# A minibinder against an Ignavibacteriota adenylate cyclase

The site on this adenylate cyclase from Ignavibacteriota posed a mixed chemical problem. Its exposed hydrophobic side chains lay on loops and a short helix, among lysines, an arginine and a few acidic residues. A binder had to cover the nonpolar surface while accommodating charges that are costly to take out of water.

Target sequence: MEIERKYLIKDIPFEPDSYDKKEIIQCYLNPVQKGIERRVRKKGEKFYYTEKSFGDLIREEKEHEISKEEFENLLSEKINNPIYKTRYIIPFNNYTIELDIYQKQLSGLITADVEFNSLEESNQFNPPHWFGKEITYEKKYKNFILASLDKYSADY

Starting minibinder, 91 residues: GKEIWFSFKAKDKKGKTKYFAVNESGTEIRASESPEIPENGKPDFLESIDELKMEAYIELRENGVSSDEAVKIILKVLDKLEELIEEVLNQ

The two are predicted to dock like this:
Amino acid sequence: MEIERKYLIKDIPFEPDSYDKKEIIQCYLNPVQKGIERRVRKKGEKFYYTEKSFGDLIREEKEHEISKEEFENLLSEKINNPIYKTRYIIPFNNYTIELDIYQKQLSGLITADVEFNSLEESNQFNPPHWFGKEITYEKKYKNFILASLDKYSADY
Amino acid sequence: GKEIWFSFKAKDKKGKTKYFAVNESGTEIRASESPEIPENGKPDFLESIDELKMEAYIELRENGVSSDEAVKIILKVLDKLEELIEEVLNQ
């Protein structure tokens, strides 16, 4: 379930607004308990709070819906910057592409994620021609690092 | 066993040098006003590299290191940790 590959996108050769999308705001919060990652997220018109354990291959996660007011109050506990993005769900052959167009301080960053059911499927995947460099294992494109950037630039 | 600490320094927003160390397991980062390298003090273990990134970022920021410089330091530390792990696996 957790086999995925990630790519940078330079130019999108189609209109993404023709696909299902959601606006996402997410933010890491200062820890209150060792070993527990805290995060808030806006998805469309709903807001969520998540606690997730570090360390194991299987990480325990607890999530519940919160109010807009509670979301805004929890932002005062941020570690770094909120991430703003629009996520589009794009069918591609037997796969689903999650196309993320980042906004605000991360404007100019566009990524595509593809999930696979097996390593064999992942290894056989041929990216479409509009996918750029594969960044699956590049540390600088992980969410916590991206949240720590004050500004993304094309030469990152 | 004997642990290697990775020491590094960075300037805060006022240009003042702060000193940092992380152990080779990536479980601890320290900050100091002086360039001392810790030898045997291990307070607590962090659970993962992801927790190390978070704790390192928080500590660097609390010591006045800019966000951009904190990211540079963290990425260098992570590259070093990856190299050490690869050396062990290639034995």

All structures and outcomes were computed rather than measured, with each mutation judged from its predicted interface.

In the starting model, the binder's first helix laid Met54, Tyr57 and Ile58 across a target patch that included Pro31, Ile79 and Phe144. Its second helix ran past the target's Ser148, Ile145 and Lys139, and the loop before the first helix reached the target's Lys34. Each mutant was built from, and compared with, the best design so far, called the parent sequence.

## The binder's loop and the helical face

The mutant with tyrosine in place of Leu46 and aspartate in place of Leu75 was predicted to bind far worse. Leu46 had made no consistent contact, whereas Leu75 had rested against the target's Lys139, Lys140 and Ile145. The mutant could not be placed reliably on the target. Burying a carboxylate against isoleucine and the lysine stems was the likely cost, although the tyrosine may have contributed.

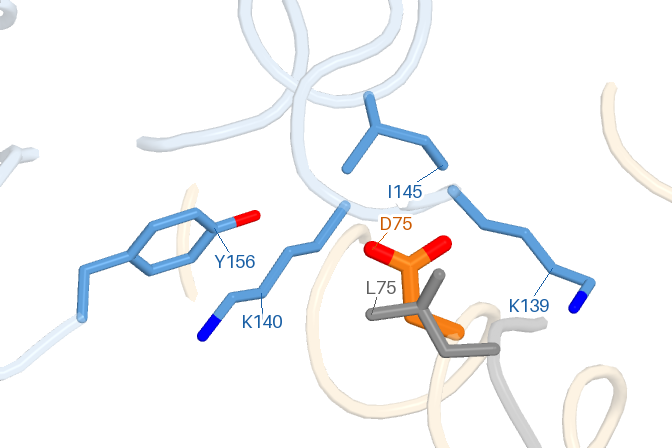
Aspartate in place of Leu75, overlaid on the parent's pose, with the old side chain gray, the new one orange and target Lys139, Lys140, Ile145 and Tyr156 blue. Throughout, dashed lines are the polar contacts of just the one model drawn; the discussion ignores those that don't recur across predictions.

With aspartate in place of Glu47 and glutamine in place of Glu55, predicted affinity decreased. The shorter acid lay against target Gly55 instead of target Phe54, and binder residue 55 lost its faint touch on target Pro31. Binder Asp44 and Met54 also left target Lys34 and Pro31, respectively, suggesting that this edge had loosened.

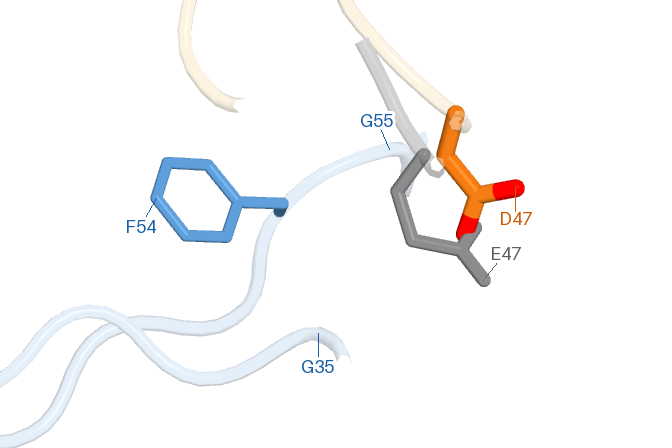
Aspartate in place of Glu47, with target Gly35, Phe54 and Gly55.

## The first helix and the aromatic patch

Glutamate in place of Ile49 and phenylalanine in place of Tyr57 gave a better predicted binder, which became the parent sequence. Glu49 formed a salt bridge with target Lys139, where isoleucine had had no partner. Phe57 kept the tyrosine's contacts with target Ile79, Asn80, Phe144 and Ser148, perhaps benefiting from having no hydroxyl to desolvate. Binder Lys53 settled against target Phe144 and Ile145, while hydrogen bonds to the target backbone at Gly35 and Ser148 disappeared. Neither mutation could be credited alone.

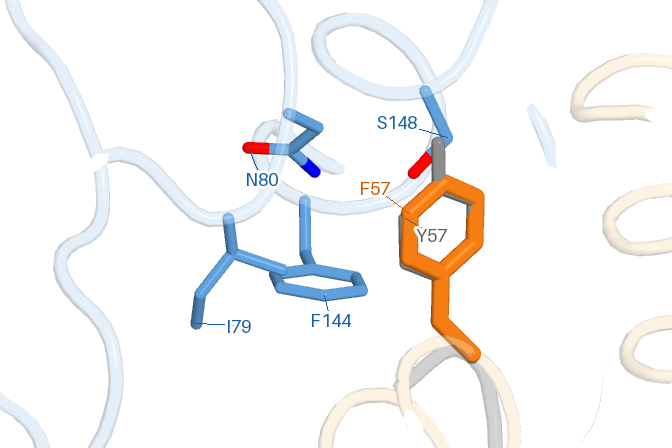
Phenylalanine in place of Tyr57, with target Ile79, Asn80, Phe144 and Ser148.

Phenylalanine in place of Met54, together with tyrosine in place of Phe57, was expected to reduce affinity sharply. The new ring at position 54 met the same target residues as methionine (Pro31, Phe54, Ile79 and Phe144), and position 57 also kept its neighbours. The contacts therefore did not explain the loss, though a rigid ring may have fitted less well than a flexible chain.

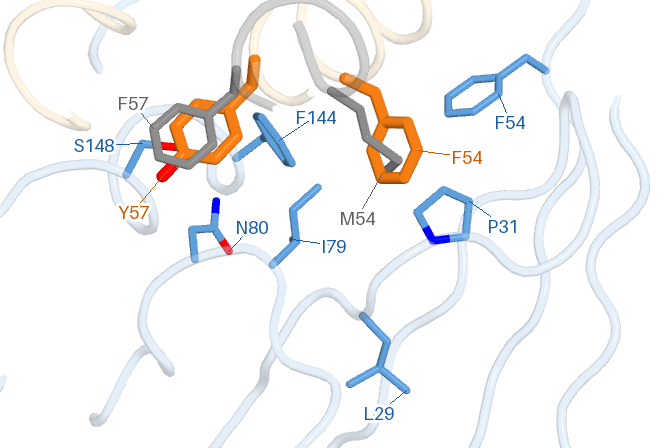
Phenylalanine in place of Met54 and tyrosine in place of Phe57, with target Leu29, Pro31, Phe54, Ile79, Asn80, Phe144 and Ser148.

## Along both helices

Lysine in place of Ser67 and leucine in place of Val71 made a much poorer predicted binder. Ser67 had only grazed target Ser148 and Asp150, while Val71 had sat against target Ser148 and Leu149. No dependable binding mode emerged for the mutant. Both replacements were larger, so the second helix may have had little room to spare here.

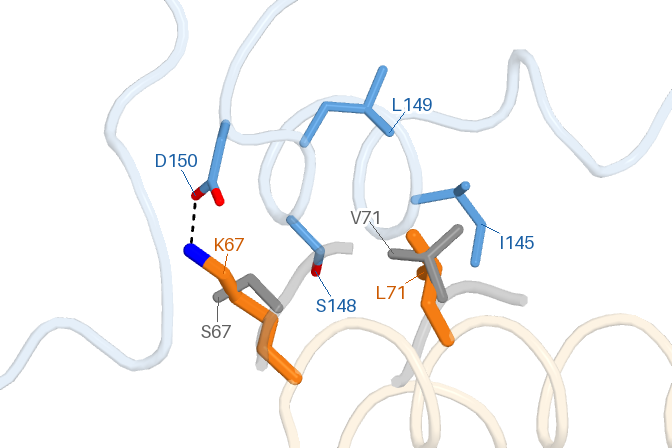
Lysine in place of Ser67 and leucine in place of Val71, with target Ile145, Ser148, Leu149 and Asp150.

Predicted affinity fell steeply with methionine in place of both Glu47 and Leu78. Glu47 had brushed target Asp56, and Met47 found no lasting partner. Met78 lay against target Lys139 as leucine had. These local changes hardly accounted for the result, but farther away binder Asp44 lost target Lys34 and binder Lys53 lost target Phe144.

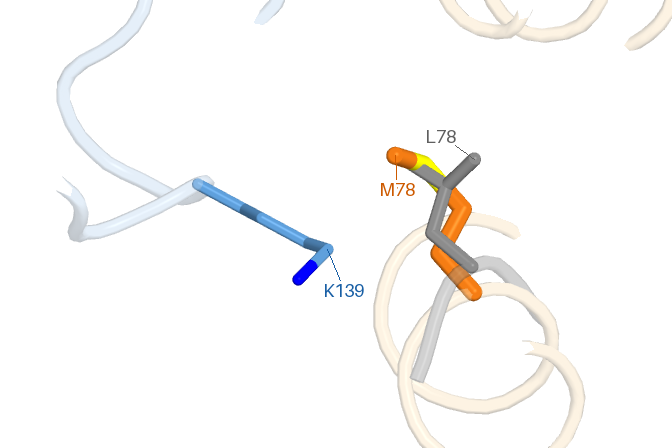
Methionine in place of Leu78, with target Lys139.

Lysine in place of Glu49 and proline in place of Met54 were predicted to diminish binding greatly. Glu49 had paired with target Lys139 and Met54 had occupied the hydrophobic patch, but the mutant's position on the target was uncertain. Proline lacks the amide hydrogen that a helix needs and probably distorted this one, while the reversed charge may have repelled the target lysine.

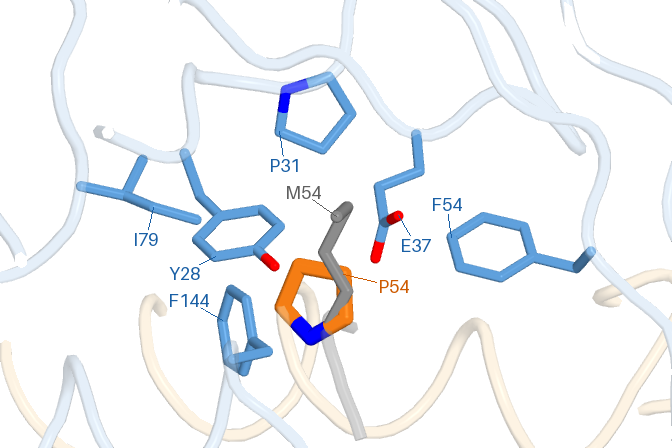
Proline in place of Met54, with target Tyr28, Pro31, Glu37, Phe54, Ile79 and Phe144.

Tyrosine in place of Glu49 and alanine in place of Lys53 were predicted to boost binding, and both were carried forward. Tyr49 gave up the salt bridge to target Lys139, and Ala53 only skimmed target Phe144, where lysine had leaned on that ring and on target Ile145. However, binder Asp50 and Asp79 gained salt bridges to target Lys142 and Lys139, respectively. Removing a positive charge beside this lysine-rich surface may have helped, though that change was not tested alone.

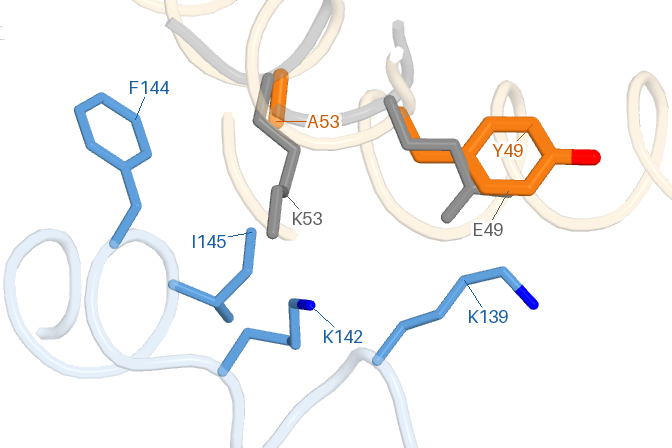
Tyrosine in place of Glu49 and alanine in place of Lys53, with target Lys139, Lys142, Phe144 and Ile145.

## The rim at target Asp150

A mutant carrying lysine in place of Glu47 and asparagine in place of Asp68 was predicted to bind much worse. Position 47 had no persistent contact before or after. Asp68 had sat near the like-charged target Asp150, whereas Asn68 hydrogen-bonded to that residue's side chain and backbone. This apparent relief left the outcome unexplained, although binder Met54 did lose target Pro31.

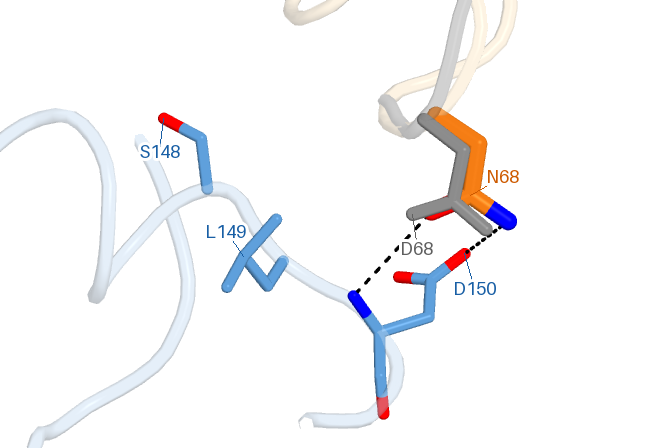
Asparagine in place of Asp68, with target Ser148, Leu149 and Asp150.

Isoleucine in place of Asp44, again with asparagine in place of Asp68, was expected to reduce affinity. Asp44 had formed a salt bridge with target Lys34, and Ile44 made no regular contact. Binder Phe45 and Glu51 took up interactions with that lysine, and Asn68 bonded to the backbone of target Asp150, but these gains apparently did not compensate.

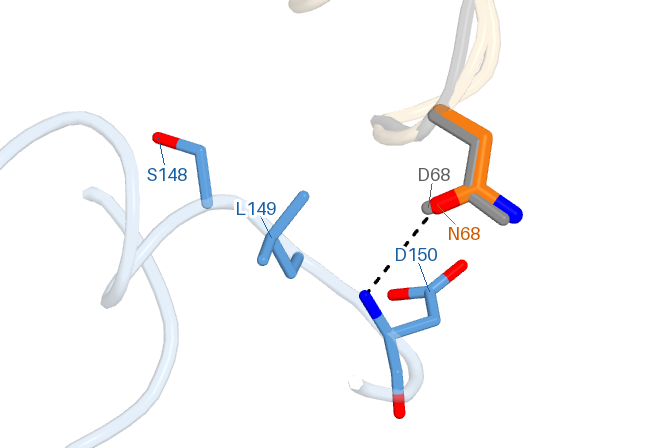
Asparagine in place of Asp68, beside target Ser148, Leu149 and Asp150.

When asparagine in place of Asp68 was paired with aspartate in place of Glu82, predicted affinity decreased. Asp82 kept the salt bridge to target Lys139, Asn68 bonded to the backbone of target Asp150, and binder Met54 lost target Pro31. Every Asn68 mutant had thus fared worse despite new hydrogen bonding, although each carried a second mutation.

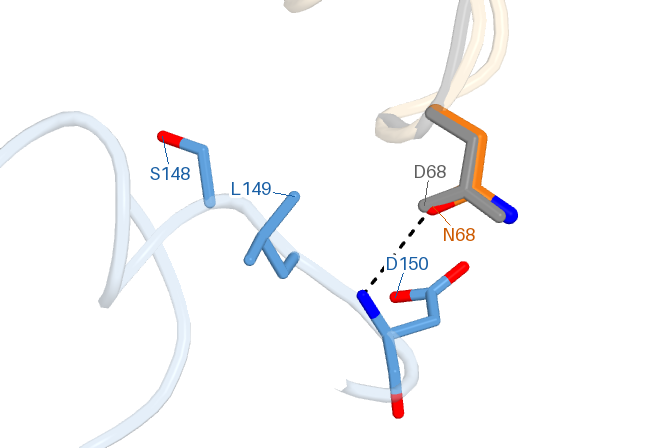
Target Ser148, Leu149 and Asp150 around asparagine in place of binder Asp68.

## The middle of the interface

Aspartate in place of Leu75 and valine in place of Leu78 produced a far poorer predicted binder. Both leucines had lain along target Lys139, with Leu75 also covering target Lys140 and Ile145. As with the earlier Asp75 mutant, no trustworthy complex was modelled, strengthening the inference that position 75 needed a nonpolar side chain despite the positive charges nearby.

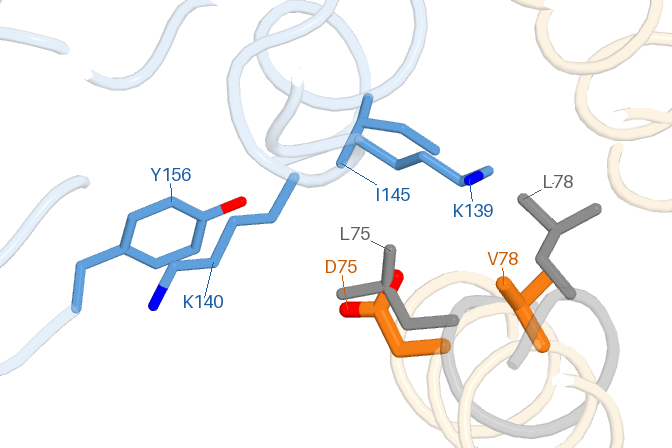
Aspartate in place of Leu75 and valine in place of Leu78, with target Lys139, Lys140, Ile145 and Tyr156.

With methionine in place of Phe8 and glutamine in place of Met54, predicted affinity increased, and this mutant became the parent sequence. Position 8, on a binder strand, had no sustained target contact in either form. Gln54 kept target Ile79 and Phe144 but no longer reached target Pro31 or Phe54, so the contacts did not explain the gain. Glutamine's similar length and polar tip may have suited the patch, or Met8 may have acted through the binder's fold.

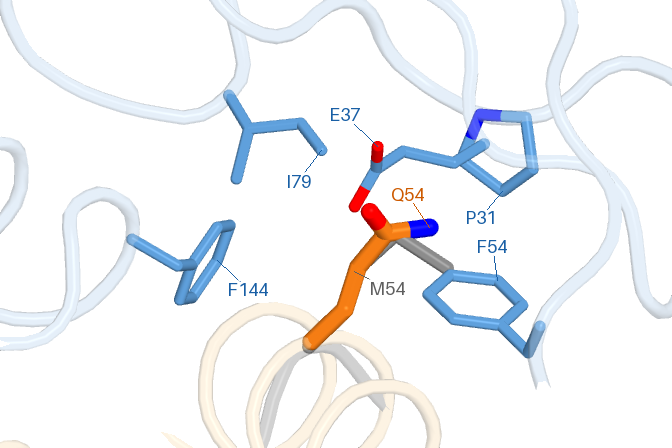
Glutamine in place of Met54, with target Pro31, Glu37, Phe54, Ile79 and Phe144.

## Around target Gly35 and Lys139

Aspartate in place of Glu51 and lysine in place of Glu82 were predicted to diminish binding. Asp51 stayed against target Phe54 but traded a hydrogen bond to the backbone of target Gly35 for a salt bridge with target Arg59. Lys82 put a like charge beside target Lys139, where there had been an ion pair, and binder Asp50 lost target Phe54 and Lys142. The charge reversal was a plausible contributor.

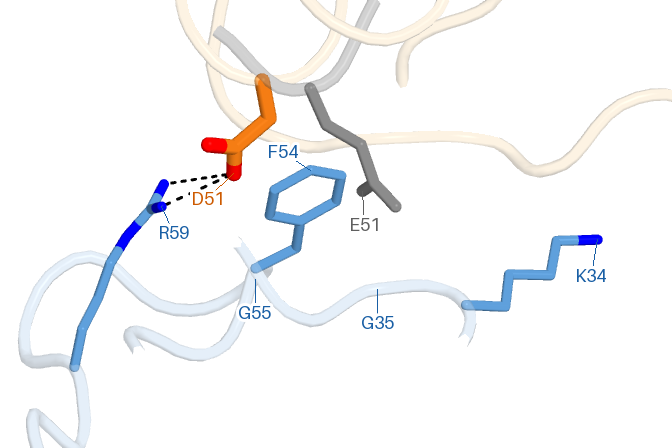
Aspartate in place of Glu51, with target Lys34, Gly35, Phe54, Gly55 and Arg59.

Tyrosine in place of Leu78 and glutamine in place of Glu82 were expected to reduce affinity substantially. Tyr78 still touched target Lys139, but the binder shifted, and neither Gln82 nor Asp79 formed a salt bridge to that lysine. The bridge from binder Asp44 to target Lys34 also broke. Added bulk and lost charge may together have unseated the helix.

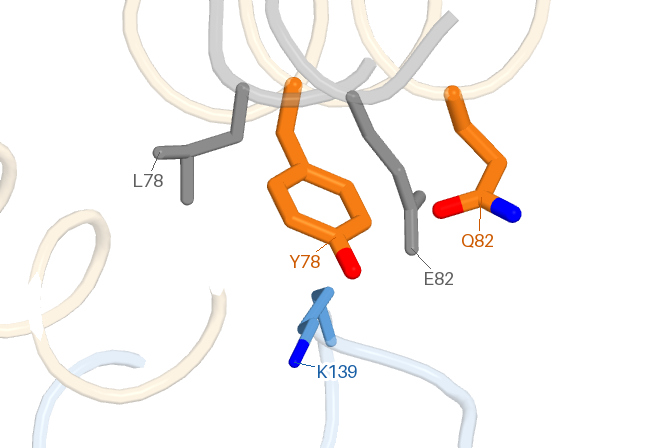
Tyrosine in place of Leu78 and glutamine in place of Glu82, with target Lys139.

## The second helix near target Ser148

The mutant with methionine in place of Val71 and leucine in place of Ile74 was predicted to bind far worse. Met71 added target Ile145 to valine's contacts with target Ser148 and Leu149, and Leu74 pressed on that isoleucine, which Ile74 had scarcely reached. Meanwhile binder Gln54 lost target Ile79. As with Leu71, a larger side chain may have crowded a close fit.

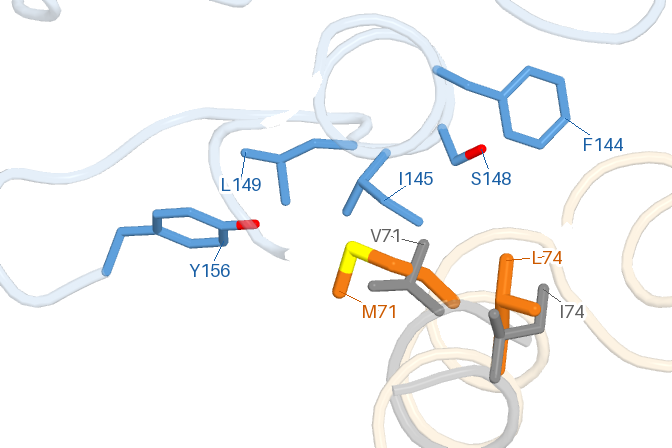
Methionine in place of Val71 and leucine in place of Ile74, with target Phe144, Ile145, Ser148, Leu149 and Tyr156.

For methionine in place of Ser67 and histidine in place of Asp68, predicted affinity decreased greatly. Ser67 had lightly touched target Ser148 and Asp150, with Asp68 close to the latter, and the mutant had no well-defined placement. This echoed the Lys67 mutant and again suggested limited space at the start of the helix.

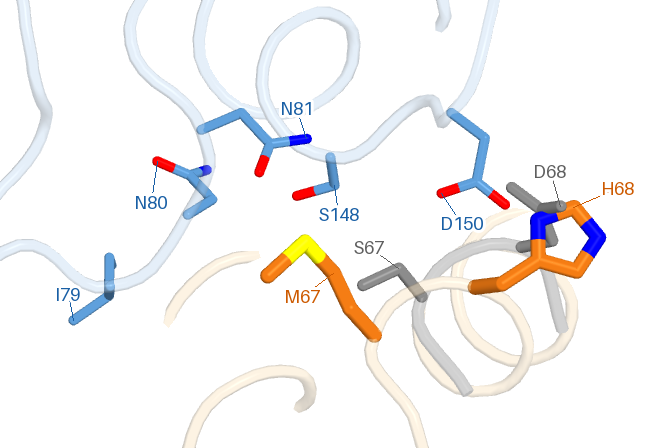
Methionine in place of Ser67 and histidine in place of Asp68, with target Ile79, Asn80, Asn81, Ser148 and Asp150.

## The whole interface

The best design carried Met8, Tyr49, Ala53, Gln54 and Phe57. It was predicted to bind far better than the starting design, and its interface was modelled with confidence.

Final sequence: GKEIWFSMKAKDKKGKTKYFAVNESGTEIRASESPEIPENGKPDFLESYDELAQEAFIELRENGVSSDEAVKIILKVLDKLEELIEEVLNQ

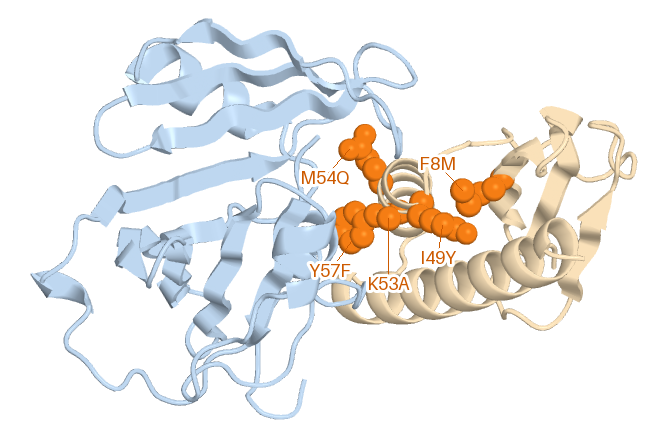
The final complex, with the target pale blue, the binder pale orange and the side chains that differ from the start as orange spheres.

The predictions favored a largely nonpolar centre flanked by acids. On the binder's first helix, this meant aromatic Phe57 and flexible, unbranched Gln54 against target Ile79 and Phe144, aliphatic Ile58 against target Pro31, and a small residue at position 53. On the second, it meant compact Val71 beside target Ser148 and Leu149, with Leu75 and Leu78 along target Lys139. Around them, binder Asp44 paired with target Lys34, Asp50 with target Lys142, and Asp79 and Glu82 with target Lys139, while Glu51 reached the backbone of target Gly35.

Because mutations came in pairs, each positional preference remained an inference. The predictions disfavored aspartate at binder position 75, proline or phenylalanine at 54, larger residues at 67 and 71, and replacement of Leu78 or the acids at 44, 47 and 82. They also favored keeping Asp68 despite its like-charged neighbour, as added hydrogen bonds there did not yield a better predicted binder.